Designing a minibinder against a Flavobacterium DUF6686 family protein

Target, the DUF6686 family protein: MKCNHVLLKETENGQLVYIKKEDRYQLSYKNLNFSLSHLELDTLYNYLICIDAEYWEEEYKNSIYKRKIPIPTTQKNFIILLDQFELIELQYLLSIVIKAETGRKIVINLPFFWN

Starting binder, 73 residues: RPDPPSDSPPDMHQRAYEHLARQLREALRDPNSSPARVRRVLRGVASYLKFFSNDSDRRRELKRLMRAVLRRR

The predicted pose of the binder on its target:
Amino acid sequence: MKCNHVLLKETENGQLVYIKKEDRYQLSYKNLNFSLSHLELDTLYNYLICIDAEYWEEEYKNSIYKRKIPIPTTQKNFIILLDQFELIELQYLLSIVIKAETGRKIVINLPFFWN
Amino acid sequence: RPDPPSDSPPDMHQRAYEHLARQLREALRDPNSSPARVRRVLRGVASYLKFFSNDSDRRRELKRLMRAVLRRR
């Protein structure tokens, strides 16, 4: 019996599902929904783990927003704001671990180059 | 000192860019930066360039700084 959707990661506030037919990942987090290729998922993950959360909390300590950590978008008048717990939770949801135990599942979390 | 940080999305985009550029300049200036720290900065900037920046001047400056960091390492 084939299941088209494979649950990869889950938290209280979100999930990461692989959609076999489309070779895409669906990330659902609170009110946010992303459809990601493997490359887009890897790039988003790599950006999130490199964020200096402590710097942003200090930089925006006096802002009107409760959430201090800005995640850029391609739209100049739109930005996503996270708190530190949400950042860590998203990092976890996007962290795909390859474990070759028994050969059940292989997921690559790093960019692949041939040049 | 200049005006305090702004809360608007365009200013937050600018601050995100400025922080990445600053990290690259710091890596260039300090030859004793750990390889892991430098790799983390490079990874973050590369990811930013790939999916978040449409501004050609920001892209050009970050690419210039990245190349300089890579040449020194």

The site has a helical face that includes target Thr43, Tyr47 and Cys50, an aromatic stretch from Tyr55 to Tyr65, and a loop from Pro72 to Ile79. The binder's first helix lies against the aromatic stretch and the loop, while its second covers the helical face and reaches target Pro72. All structures and binding outcomes here are computed, and none has been measured. Each design adds mutations to the template, meaning the best binder so far. Mutations are always in the binder, and target residues are labelled as such.

Design 1 changes Arg43 to Gln and Phe52 to Tyr, both in helix 2. Arg43 rests on target Asn46 and Cys50, and Phe52 on target Tyr47 and Pro72. The pair is predicted to be unfavorable for binding and is dropped. Gln43 adds hydrogen bonds to target Asn46, but Tyr52 only grazes target Thr73. The added hydroxyl may suit this nonpolar patch poorly.

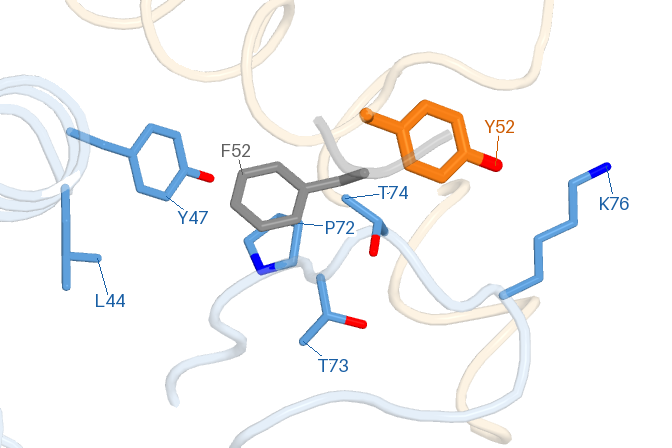
Phe52 to Tyr near target Tyr47, Pro72 and Thr73, with the old side chain gray, the new one orange and target residues blue. Each close-up shows one of several predicted models, with close polar atoms joined by dashes; only those that persist from model to model count as bonds in the text.

Design 2 changes Pro10 to Arg in helix 1 and Phe51 to Leu in helix 2. Pro10 skims target Lys76 and Asn77, while Phe51 contacts target Glu40 and Thr43. Carrying both, the binder is predicted to bind more strongly, and it becomes the template. Arg10 hydrogen bonds to target Asn77 and lies along Lys76 despite their like charges. Leu51 sits against target Thr43 and Leu44. Either the longer reach of arginine or the new leucine pairing could explain the gain.

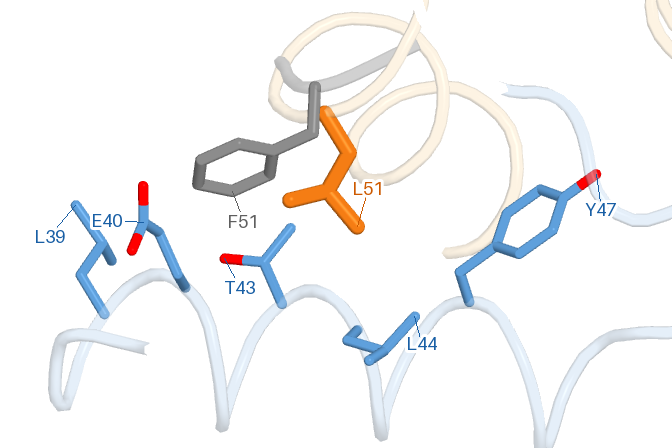
Phe51 to Leu beside target Glu40, Thr43 and Leu44.

Design 3 changes Pro2 to Leu in the opening loop and Pro9 to Ala in helix 1. Pro2 has no lasting contact, and Pro9 touches target Asn77, Phe78 and Ile79. The modelled interface is about as stable as before, so the template stays. Leu2 remains free and Ala9 keeps the same partners, suggesting that the proline ring is dispensable.

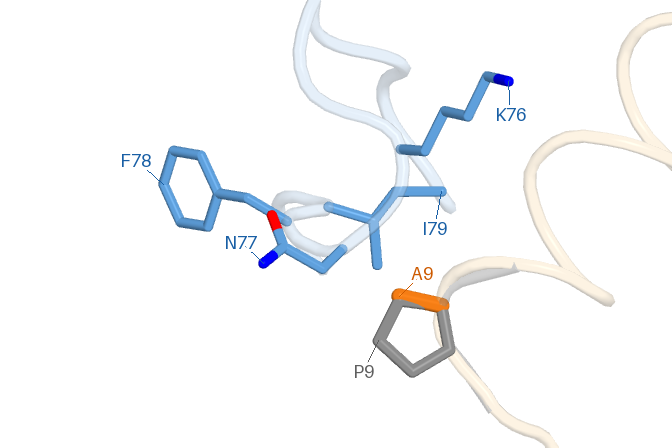
Pro9 to Ala beside target Asn77, Phe78 and Ile79.

Design 4 changes Arg40 to Gln and Phe52 to Glu in helix 2. Arg40 hydrogen bonds to the backbone of target Ile49 and touches Cys50, while Phe52 covers target Tyr47, Pro72 and Thr73. The pair is computed to be highly unfavorable for binding. Gln40 retains only target Cys50, and Glu52 only target Pro72. A carboxylate probably pays heavily for shedding water on this surface, though the lost hydrogen bond may contribute.

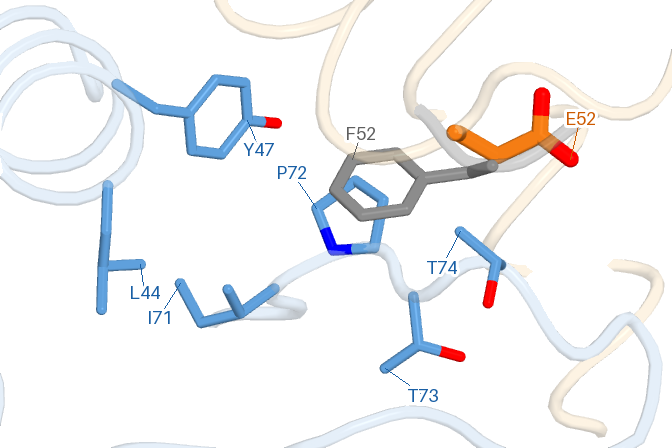
Phe52 to Glu near target Tyr47, Pro72 and Thr73.

Design 5 changes Pro9 to Val and Ala16 to Gly in helix 1. Pro9 meets target Asn77 through Ile79, and Ala16 meets target Trp56. This binder is expected to be about as strong as the template, which stays. Val9 keeps the loop contacts, while Gly16 hardly reaches the tryptophan. The alanine methyl seems to contribute little.

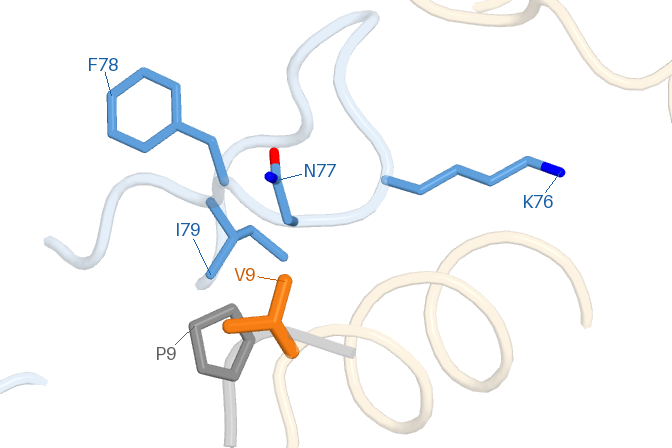
Pro9 to Val beside target Asn77, Phe78 and Ile79.

Design 6 changes Arg10 to Pro and His13 to Asn in helix 1. Arg10 engages target Lys76 and Asn77. His13 nestles among target Pro72, Thr73, Lys76 and Ile79, hydrogen bonding to the backbone of Gln75 and Phe78. The modelled interface is far less stable. Asn13 preserves those bonds but, of the other partners, keeps only target Ile79. Pro10 now meets target Tyr60 and Tyr65, and binder Pro9 loses part of its hold. Hydrogen bonds alone may not replace a ring that fills the loop, although either mutation could be costly.

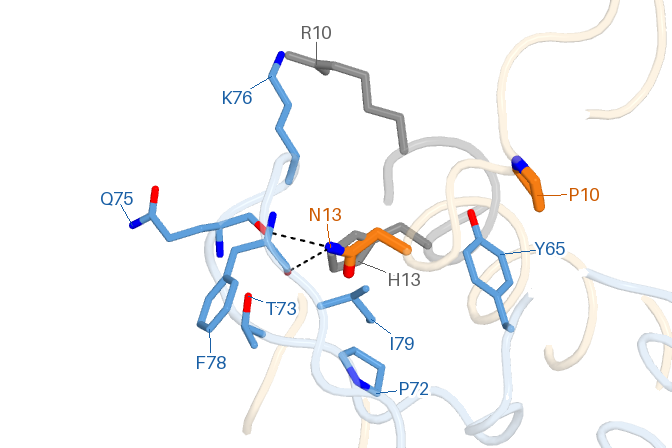
His13 to Asn and Arg10 to Pro with target Tyr65, Gln75, Phe78 and Ile79.

Design 7 changes His13 to Arg and, in helix 2, Gly44 to Asn. His13 fills the target loop, and Gly44 brushes target Tyr47 and Cys50. The pair is predicted to be very unfavorable for binding. Arg13 bonds to the backbone of target Thr73 and Gln75 but gives up Pro72, Phe78 and Ile79. Asn44 presses closer and bonds to the backbone of target Cys50. Arginine is plausibly too long for the histidine's niche, and crowding at position 44 is also possible.

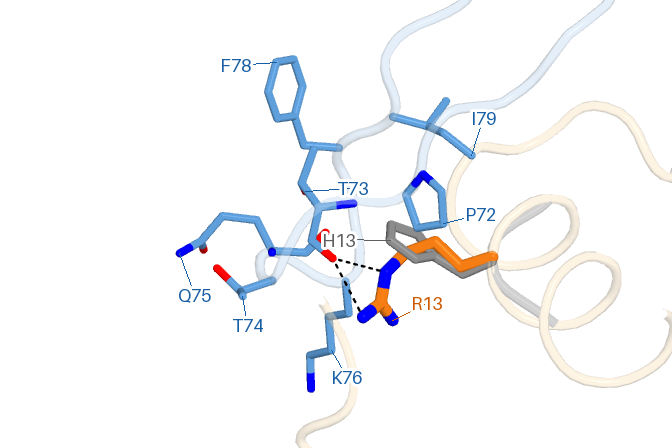
His13 to Arg beside target Thr73, Gln75, Lys76 and Phe78.

Design 8 changes Ala16 to Asp and, in helix 2, Tyr48 to Arg. Ala16 touches target Trp56, and Tyr48 lies on target Tyr47 and Pro72. With these mutations, the binder is expected to be much weaker than the template. Asp16 makes only glancing contacts, while Arg48 keeps the tyrosine's neighbors. Both bring charge into a cluster of nonpolar rings, a likely source of the penalty.

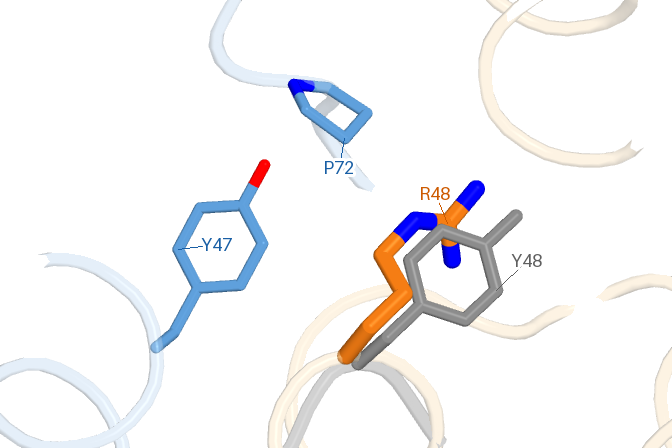
Tyr48 to Arg beside target Tyr47 and Pro72.

Design 9 changes Arg22 to Tyr in helix 1 and Leu51 to Tyr. Arg22 hydrogen bonds to target Tyr55, and Leu51 contacts target Thr43 and Leu44. The resulting interface is computed to be less stable. Tyr22 finds no regular partner. Tyr51 adds target Glu40, but binder Lys50 loses target Thr43. The missing hydrogen bond, the extra bulk at 51, or both may be responsible.

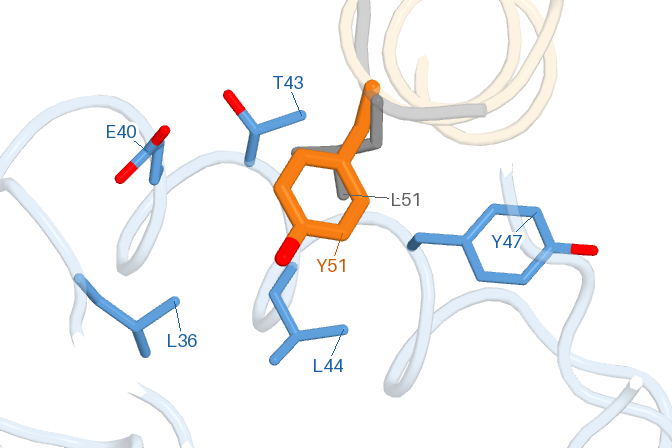
Leu51 to Tyr beside target Glu40, Thr43 and Leu44.

Design 10 changes Arg15 to Glu and Ala16 to Tyr in helix 1. Both old residues touch target Trp56, and Arg15 also meets target Tyr60 and forms a salt bridge with Glu59. The pair is predicted to be unfavorable for binding. Glu15 puts negative charge next to target Glu59. Tyr16 reaches target Pro70 and Pro72 and hydrogen bonds to Tyr47, while binder His13 loses target Ile79. Repulsion may outweigh the added contacts, or the large ring may disturb the histidine.

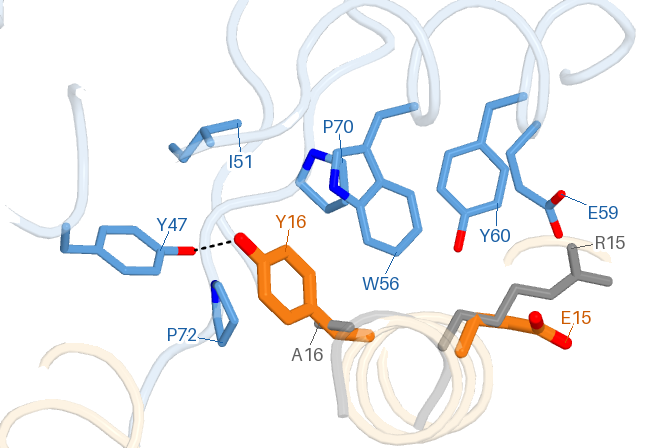
Ala16 to Tyr and Arg15 to Glu with target Tyr47, Trp56, Glu59 and Pro72.

Design 11 changes Met12 to Asp and Arg15 to Pro in helix 1. Met12 lies among target Tyr60, Tyr65, Ile79 and Leu81, and Arg15 pairs with target Glu59. This binder is predicted to be far weaker than the template. It shifts on the target, with Asp12 moving toward target Lys76 and Asn77 and Pro15 keeping only target Trp56. Aspartate likely cannot settle in the hydrophobic pocket, while proline removes the salt bridge and may distort the helix.

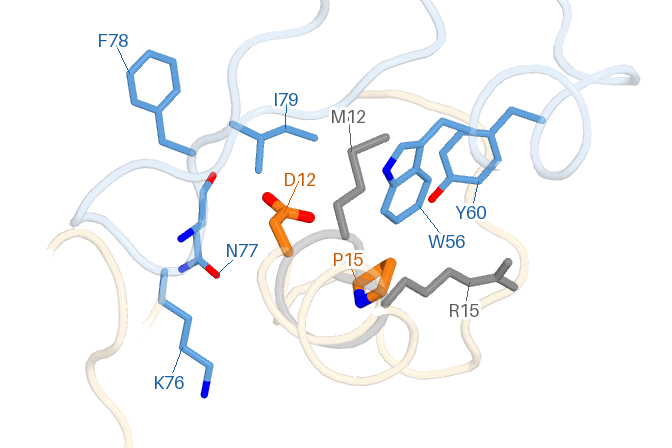
Met12 to Asp and Arg15 to Pro near target Trp56, Asn77 and Ile79, with the old binder overlaid on the new pose.

Design 12 changes Ser47 to Thr and Phe52 to Asn in helix 2. Both old residues contact target Tyr47, and Phe52 also covers target Pro72 and Thr73. The modelled interface is much less stable. Thr47 gains target Thr43 and Asn46, but Asn52 scarcely reaches the loop. Every more polar replacement for Phe52 has accompanied a loss, which suggests that its plain ring matters.

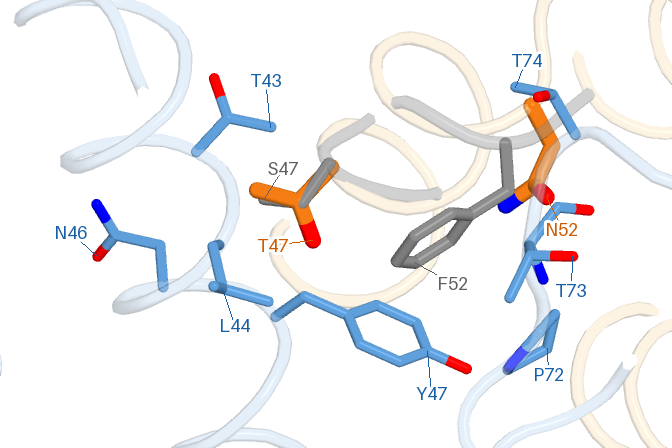
Phe52 to Asn and Ser47 to Thr with target Thr43, Asn46, Tyr47 and Pro72.

Design 13 changes Ala16 to Ile and Arg40 to Lys. Ala16 touches target Trp56, and Arg40 engages target Ile49 and Cys50. The pair is predicted to be favorable for binding, and this design becomes the template. Ile16 spans target Trp56, Pro70 and Pro72. Lys40 keeps target Cys50 without the backbone bond to Ile49, so that bond appears dispensable. Better filling of the hydrophobic hollow at 16 is a plausible reason, though neither mutation is tested alone.

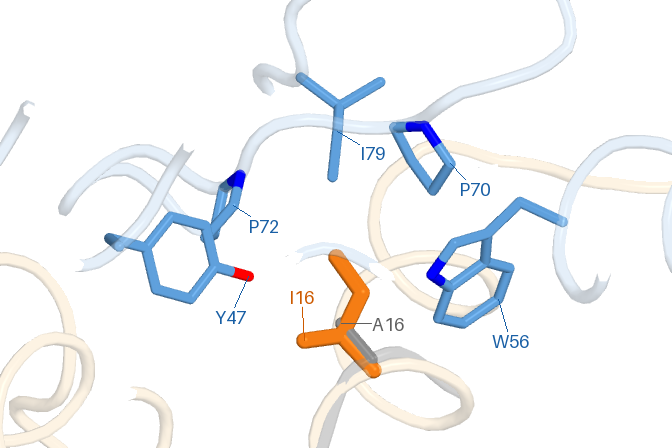
Ala16 to Ile among target Trp56, Pro70 and Pro72.

Design 14 changes Asp7 to His in the opening loop and Lys50 to Glu in helix 2. Asp7 grazes target Tyr60, Ser63 and Tyr65, and Lys50 leans on target Thr43. The binder's expected strength is about the same, and the template stays. His7 settles against target Ser63, Ile64 and Tyr65, while Glu50 keeps target Thr43. That contact seems indifferent to the sign of the charge.

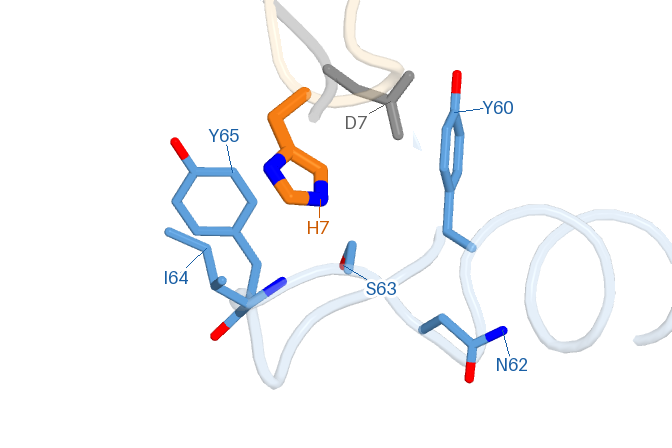
Asp7 to His beside target Ser63, Ile64 and Tyr65.

Design 15 changes Ser6 to Asp and Asp7 to His in the same loop. Ser6 has no regular partner, and Asp7 sits loosely near target Ser63 and Tyr65. The computed interface is about as stable as before, so neither mutation is kept. Asp6 brushes target Tyr60, and His7 rests on target Ser63 and Tyr65. Contacts from a presumably flexible loop may be worth little.

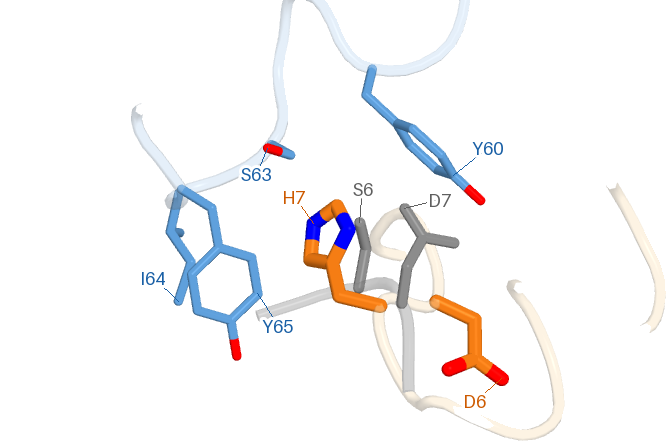
Asp7 to His and Ser6 to Asp near target Tyr60, Ser63 and Tyr65.

Design 16 changes Arg43 to Thr and, in helix 3, Arg59 to Ala. Arg43 touches target Asn46 and Cys50, while Arg59 has no lasting contact. The pair is predicted to be neutral for binding and is not kept. Thr43 holds the same partners and Ala59 stays free, so neither arginine seems needed. Binder Asn54 moves its hydrogen bond from the backbone of target Thr74 to that of Thr73.

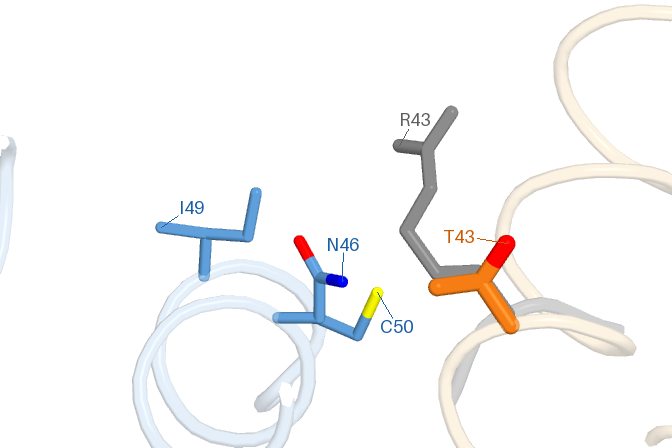
Arg43 to Thr beside target Asn46, Ile49 and Cys50.

Design 17 changes Asp7 to His and Pro9 to Ala. Asp7 skims the target near Tyr65, and Pro9 meets target Asn77 through Ile79. Carrying both, the binder is predicted to be about as strong as the template, which stays. His7 contacts target Ser63 through Tyr65, and Ala9 retains the proline's partners. A small nonpolar residue again appears sufficient at 9.

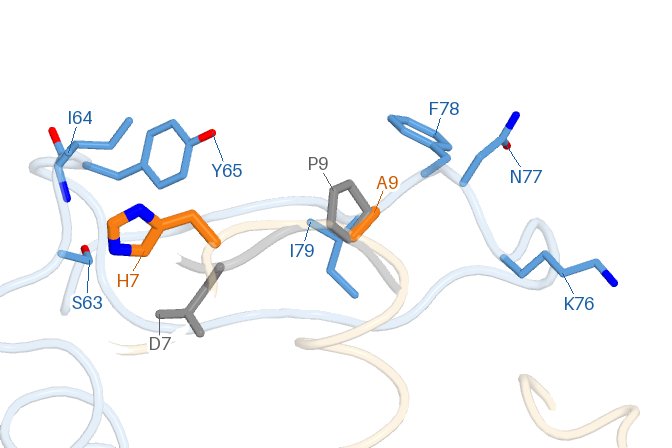
Pro9 to Ala and Asp7 to His with target Ser63, Tyr65, Asn77 and Ile79.

Design 18 changes Asp7 to His and Arg10 to Pro. Asp7 lightly touches the target around Ser63, and Arg10 lies along target Lys76. The modelled interface is less stable. Neither new residue holds a contact, and binder Pro9 loses target Asn77, Phe78 and Ile79. Since His7 is tolerated in other pairings, Pro10 is the likelier cause, perhaps by altering how the start of helix 1 sits.

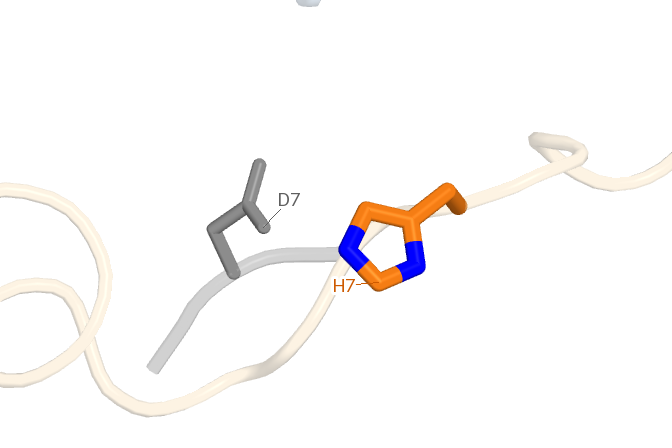
Asp7 to His, with the old binder overlaid on the new pose and no target residue near enough to draw.

Design 19 changes Asp7 to Leu and Arg43 to Thr. Asp7 grazes target Tyr60, Ser63 and Tyr65, and Arg43 touches target Asn46 and Cys50. The pair is computed to be neutral for binding, and the template stays. Leu7 sits more firmly on the aspartate's neighbors, and Thr43 keeps the arginine's. Even a hydrophobic contact seems to add little at 7.

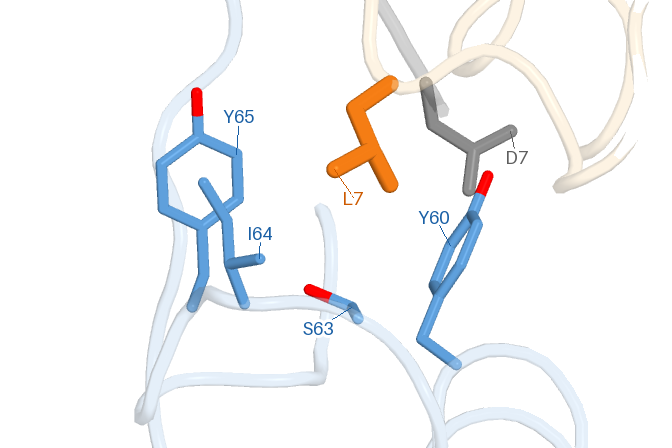
Asp7 to Leu beside target Tyr60, Ser63 and Tyr65.

The best binder overall is design 13, predicted to bind far better than the start. It carries Pro10 to Arg, Ala16 to Ile, Arg40 to Lys and Phe51 to Leu, and its interface is modelled with confidence.

Final binder: RPDPPSDSPRDMHQRIYEHLARQLREALRDPNSSPARVRKVLRGVASYLKLFSNDSDRRRELKRLMRAVLRRR

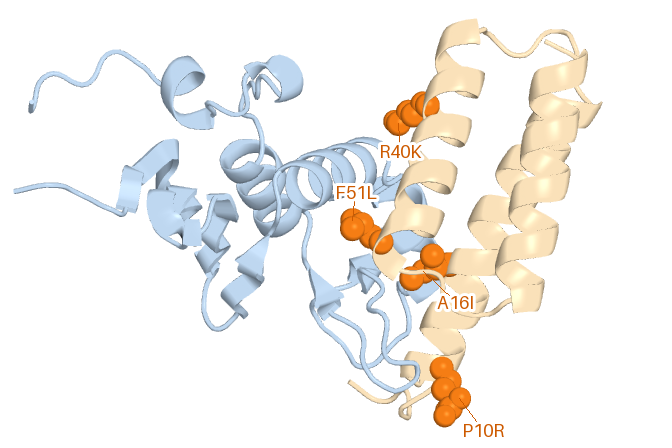
The final complex, with the target pale blue, the binder pale orange and side chains that differ from the start as orange spheres.

Because the mutations come in pairs, the preferences of single positions are inferences. On helix 1, the predictions favor a hydrophobic Met12 in the pocket lined by target Tyr60, Tyr65, Ile79 and Leu81, and His13 both filling the target loop and bonding to its backbone. They also favor arginine over proline at 10, a positive Arg15 opposite target Glu59, and a branched nonpolar Ile16 against target Trp56, Pro70 and Pro72. Arg22 may be worth keeping for its bond to target Tyr55. On helix 2, they favor the rings of Tyr48 and Phe52 over target Tyr47 and Pro72, and leucine over an aromatic residue at 51.

Binder positions 2, 6, 7, 9, 43, 50 and 59 tolerate the substitutions tried, and lysine serves at 40. The predictions argue against acidic residues at 12, 15 or 16, arginine at 48, anything more polar than phenylalanine at 52, proline at 15, and replacing His13. Added contacts at the rim bring no predicted gain, so the priority is a close fit to the target's aromatic and proline rings while keeping the histidine seated in the loop.